# Nanobody recognition of a cyanobacterial tetratricopeptide TPR_2 repeat protein

Target sequence: MDLNPANVRAWINQGVTFREMGLYDLAVENFDIAGIIGNSLHERIYAERGRAYHLRGDWNCAVADYQNALELLALQPNLINYQQKVQSWLDELLDPSKNFLD

Starting nanobody, numbered sequentially along the chain: QVQLVESGGGLVQAGDSLRLSCAASGRTSSIIAMGWFRQAPGKERERVASITISRGFTDYADSVKGRFTISRDNAKRTLYLQMNTLKPEDTAVYYCAAADRSFQKYWGQGTQVTVSS

This is the structural model for those sequences.
Amino acid sequence: MDLNPANVRAWINQGVTFREMGLYDLAVENFDIAGIIGNSLHERIYAERGRAYHLRGDWNCAVADYQNALELLALQPNLINYQQKVQSWLDELLDPSKNFLD
Amino acid sequence: QVQLVESGGGLVQAGDSLRLSCAASGRTSSIIAMGWFRQAPGKERERVASITISRGFTDYADSVKGRFTISRDNAKRTLYLQMNTLKPEDTAVYYCAAADRSFQKYWGQGTQVTVSS
Repeated sequence: MDLNPANVRAWINQGVTFREMGLYDLAVENFDIAGIIGNSLHERIYAERGRAYHLRGDWNCAVADYQNALELLALQPNLINYQQKVQSWLDELLDPSKNFLD
Repeated sequence: QVQLVESGGGLVQAGDSLRLSCAASGRTSSIIAMGWFRQAPGKERERVASITISRGFTDYADSVKGRFTISRDNAKRTLYLQMNTLKPEDTAVYYCAAADRSFQKYWGQGTQVTVSS
């Protein structure tokens, strides 16, 4: 029994760091490890990987991940602030006006 | 859709080495990560080692770090687990697993590893 919940979180946190550096391929790799090693935090893994896909230009994969995250977050009212953040990322991606901005 | 077949298990003495293989077939193009899990009698299944398909990032359970090495042959779609310095505590059924982009996991039937003292 792992009494420290750090393993999944550690991979997620490292993935977010790579994404913030613009290293989207490495970010996705970290999120994929987080997803296979445990059954927890899937809503966060989907959301953060979705953001990496979004920023990399993989819009179909991003929409799918964001939708899966929001589906799971709908069951967790204590995470409403995070749910709103993920919704704003999806809204940004689906906004047609951003597709034409210079 | 994905079939996983493990091999290489058996009965060995403490301190011995053993190499497990896992052959993947079927619709493998959507697989993003693979790994080894194990389950000892009366215990919950636990992670052992994982590797990503694209860049080969690895994760190991603390109990096996430094003794076990996960690797993959991309051309053959085969996953390996090299297990060195085996201990009786490593006795378990070892399962190969693969995950797709939706984190749906696919499992092999398992291979028994028994380490006698």

All structures and effects described here come from computation, not experiment.

## 1. I32L/D59E

With I32L/D59E introduced, predicted affinity falls sharply. In the template, the best design so far, CDR1 residue I32 rests against target D32, while D59 in CDR2 hydrogen-bonds to target W11 and touches W11 and I33. The mutant has no reliable pose, and neither substitution can be blamed individually.

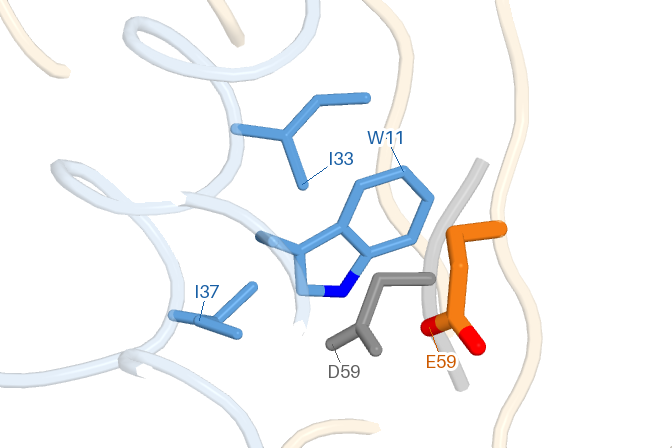
D59E beside target W11, I33 and I37, with the old side chain gray, the new one orange and the target's residues blue. Dashes in these pictures mark polar contacts in a single prediction; a bond that most other predictions lack is treated as absent in the text.

## 2. K105R

Set against the template, K105R is predicted to bind less well. This CDR3 lysine lies against target I36 and hydrogen-bonds to N39. Arginine keeps the charge but yields no dependable pose, perhaps because its broad guanidinium group fits poorly here.

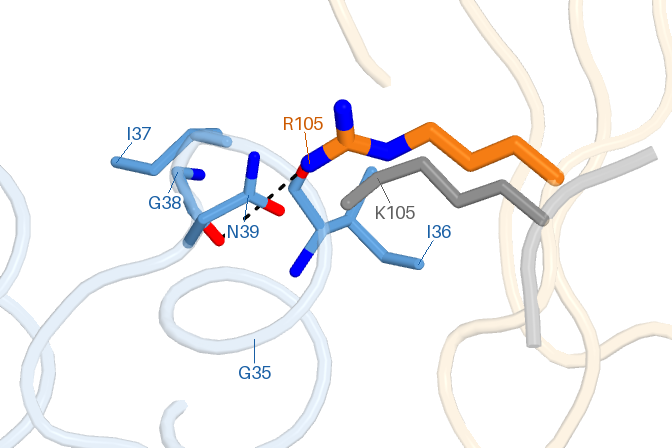
K105R near target I36, G38 and N39.

## 3. F57L

The F57L mutant gains predicted affinity. In CDR2, phenylalanine contacts target W11 and E29; leucine keeps both and adds N30 and I33. A branched, flexible side chain seems to settle against this helical surface better than a flat ring. The mutant becomes the template.

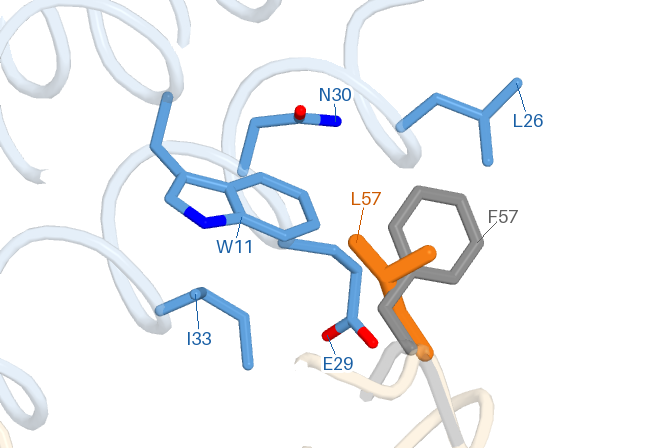
F57L among target W11, E29, N30 and I33.

## 4. D59F/S102G

Carrying D59F/S102G, the binder is predicted to underperform the template by far. No credible pose emerges. Phenylalanine cannot reproduce the hydrogen bond from D59 to target W11, and glycine may loosen CDR3 where the S102 backbone bonds to target Y46. Either could contribute.

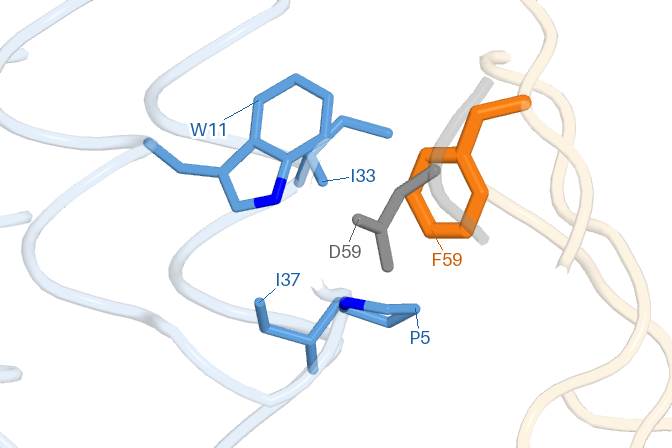
D59F beside target W11, I33 and I37.

## 5. F103I

F103I is likely a setback for binding. The CDR3 phenylalanine nestles against target G35, I45, Y46 and R49. Isoleucine retains the first three but trades R49 for H42. Losing the ring's contact with the arginine may account for the cost in this template.

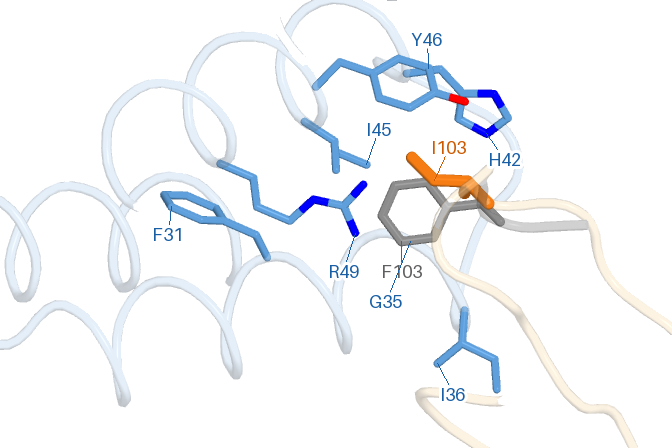
F103I among target G35, H42, I45, Y46 and R49.

## 6. D59E/F103M

With D59E/F103M in place, computed affinity drops steeply. The binder's E59 still touches target W11 and I33 but makes no hydrogen bond to W11, suggesting that the extra methylene misplaces the carboxylate. M103 exchanges target R49 for H42, and framework R47 loses target N7.

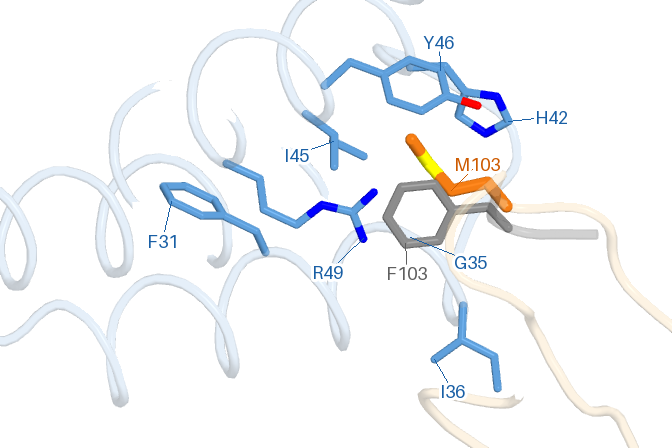
F103M among target G35, H42, I45, Y46 and R49.

## 7. R55Y/F103I

Compared with the template, R55Y/F103I is predicted to bind better. In CDR2, tyrosine replaces the arginine's salt bridge to target D25 with a hydrogen bond, keeps the backbone bond to E29 and adds contact with L26. Binder I103 again trades target R49 for H42, and binder R101 gains target Y53.

Since F103I alone is unfavorable, tyrosine appears responsible, probably by combining a polar tip with a broad packing surface. Both substitutions enter the template.

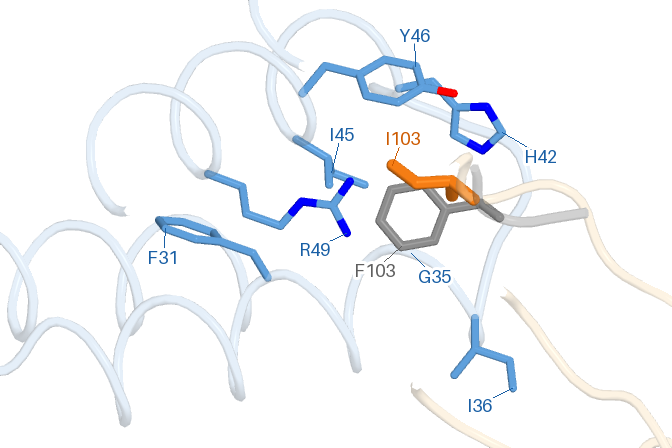
F103I, here accompanying R55Y, near target H42, I45, Y46 and R49.

## 8. S50N

The S50N mutant loses much of its predicted affinity. Serine and asparagine alike only graze target I33, I36 and I37 from this CDR2 position. Elsewhere, binder D59 loses its hydrogen bond to W11, L57 leaves N30, and R47 leaves N7. A larger polar group facing these isoleucines may disturb the neighboring contacts.

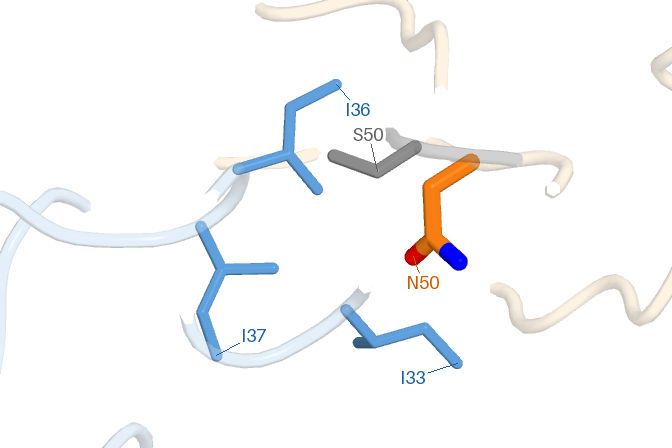
S50N facing target I33, I36 and I37.

## 9. G35V/D59E

Bearing G35V/D59E, the binder falls far short of the template in predicted binding. Its CDR1 glycine lies just within reach of target I36, and D59 bonds to target W11. Both positions grow and no convincing pose remains, so crowding is plausible but unproven.

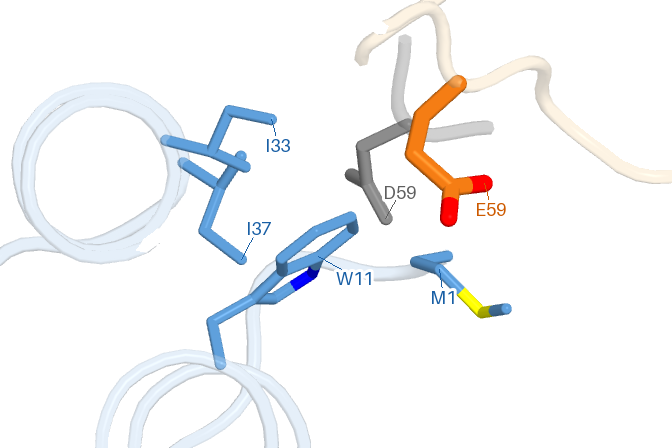
D59E near target W11, I33 and I37.

## 10. I103F/K105T

I103F/K105T is likely a major setback. The restored phenylalanine adds target D32 and R49 to its contacts. Threonine, however, makes no lasting contact, whereas lysine reaches target I36, N39 and the G38 backbone. The broader packing at 103 apparently cannot offset the shorter reach at 105.

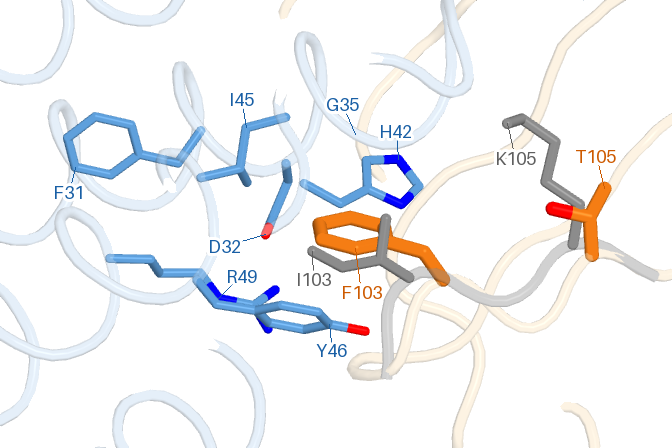
I103F/K105T with target D32, G35, H42, I45, Y46 and R49.

## 11. R101T/S102T

Once R101T/S102T is introduced, predicted affinity falls markedly. Both CDR3 positions keep their backbone hydrogen bonds, to target R49 and Y46 respectively. Lost are the arginine's bond to target Y53 and its packing against Y53 and C61, which threonine seems too short to supply. Binder Y55 also leaves L26 and I103 leaves H42, although K105 gains a bond to the target's G35 backbone.

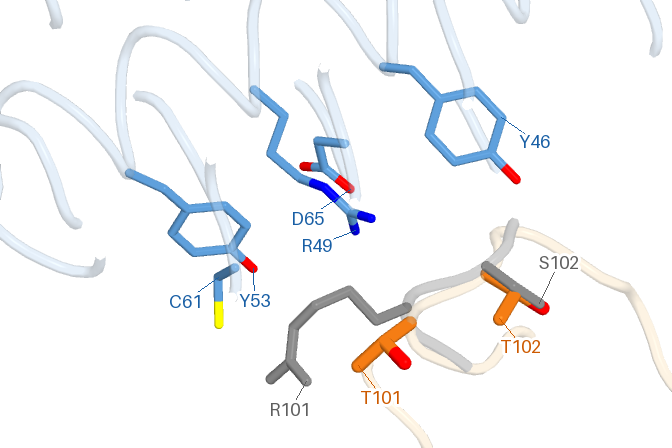
R101T/S102T beside target Y46, R49, Y53 and C61.

## 12. M34L/A99S

Relative to the template, M34L/A99S improves predicted binding. Position 34 in CDR1 only brushes target I36, and position 99 in CDR3 sits against it, both before and after. Binder K105 gains a hydrogen bond to the target's G35 backbone, but that bond also appears in the preceding, unfavorable mutant, so the contacts do not explain the gain. Both substitutions are carried forward.

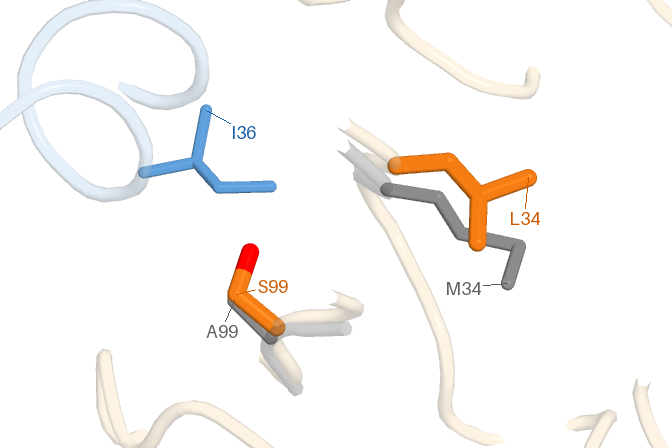
M34L/A99S around target I36.

## 13. I103F/K105Y

The I103F/K105Y mutant loses predicted affinity. Phenylalanine gains target D32 and I36 but leaves H42. Tyrosine bonds to the target's I36 backbone, giving up the lysine's bonds to G35, G38 and N39.

The change spreads: binder I32 gains I36, S54 forms a backbone bond to E29, L57 trades I33 for L26, and Y55 loses its bond to D25. The new contacts seemingly fail to repay the lost ones.

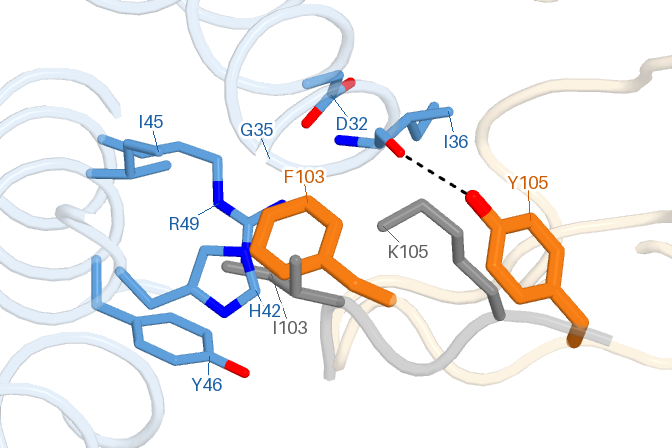
I103F/K105Y with target D32, G35, I36, I45 and Y46.

## 14. K105Y

With K105Y alone, the binder is predicted to trail the template badly. No trustworthy pose is found, which suggests that F103 cushions the loss in the preceding mutant. Lysine's slender chain and terminal amine appear especially suited to crossing target I36 and bonding to N39 and the nearby backbone.

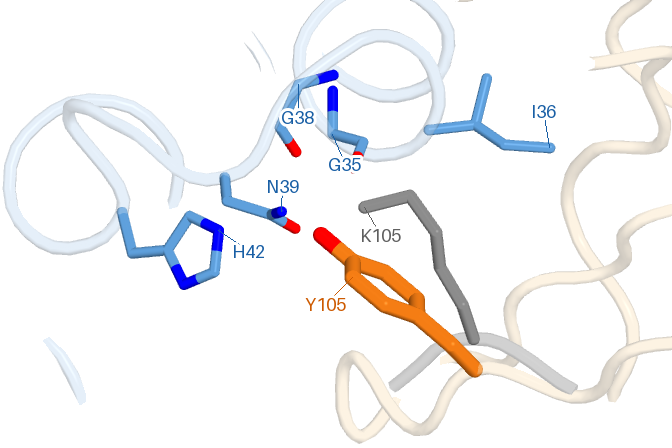
K105Y laid onto the earlier design's pose, near target G35, I36, G38 and N39.

## 15. R101M/I103V

R101M/I103V likely weakens binding. Methionine preserves the backbone bond to target R49 and the packing against Y53 and C61, but loses the hydrogen bond to Y53. The smaller valine keeps target G35 and Y46 while losing H42 and I45. Either loss could matter.

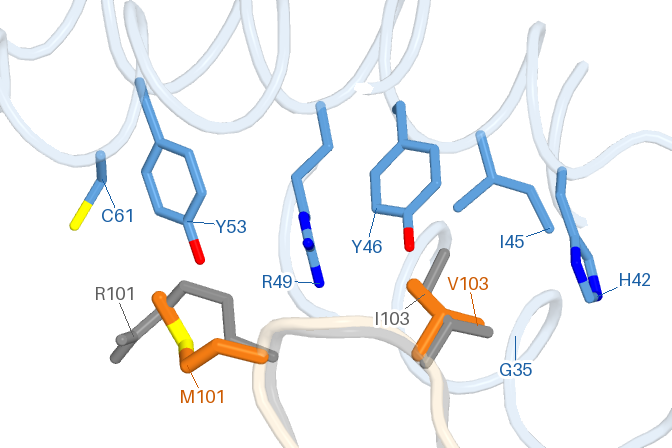
R101M/I103V with target H42, I45, Y46, Y53 and C61.

## 16. G35V/T58R

With G35V/T58R introduced, modelled affinity declines sharply. The binder's V35 now presses against target I36, while R58 in CDR2, like threonine, only skims target W11. Binder D59 loses its hydrogen bond to W11. Added bulk may shift the binder, though the two substitutions cannot be separated.

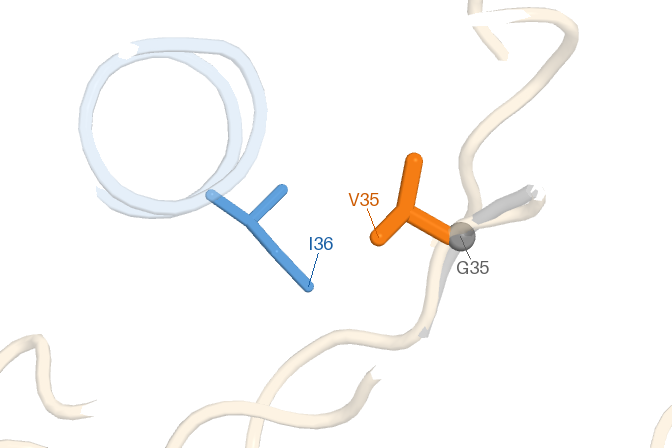
G35V against target I36.

## 17. Y55V/I103F

Judged against the template, Y55V/I103F is predicted to bind more weakly. Valine keeps the backbone bond and packing with target E29 but no longer reaches D25. Phenylalanine trades target H42 for R49, and binder L57 loses target I33. The result is consistent with position 55 needing a long side chain that can donate a hydrogen bond.

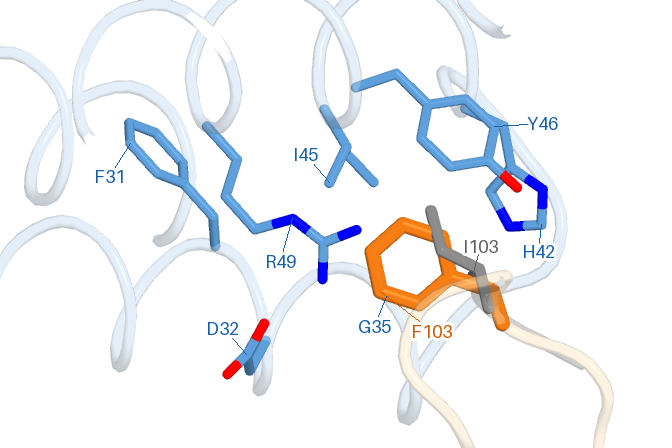
I103F among target G35, H42, I45, Y46 and R49.

## What the target wants from a binder

The best design is mutant 12, which carries M34L/R55Y/F57L/A99S/F103I. It has a confidently modelled interface and is predicted to bind far better than the starting nanobody.

Final sequence: QVQLVESGGGLVQAGDSLRLSCAASGRTSSIIALGWFRQAPGKERERVASITISYGLTDYADSVKGRFTISRDNAKRTLYLQMNTLKPEDTAVYYCAASDRSIQKYWGQGTQVTVSS

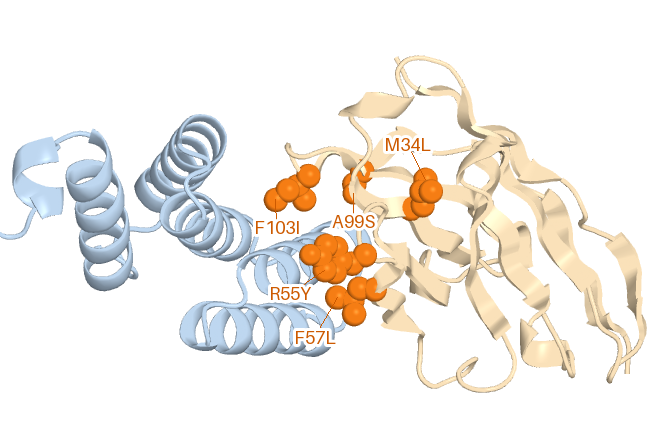
The whole final complex, with the target pale blue, the binder pale orange and the side chains that differ from the start as orange spheres.

In CDR2, the predictions favor tyrosine at 55 to reach target D25, leucine at 57 against target W11, E29, N30 and I33, and aspartate at 59 to bond with target W11. Binder T52 adds a hydrogen bond to target E29.

In CDR3, they favor arginine at 101 for target Y53 and C61, and lysine at 105 for the turn around target G38 and N39. The backbone at 101 and 102 bonds to target R49 and Y46. Position 103 suits a sizeable hydrophobic residue against target I45 and Y46; the best design has isoleucine, although phenylalanine does better in the direct comparisons. L34 and S99, beside target I36, are supported only as a pair.

The predictions argue against replacing K105 or enlarging S50 to asparagine. Every mutant that alters binder G35, D59, R101 or S102 also fares worse, though always with a second substitution present. Overall, they favor closer packing that leaves the hydrogen bonds to target W11, D25, N39 and Y53 intact.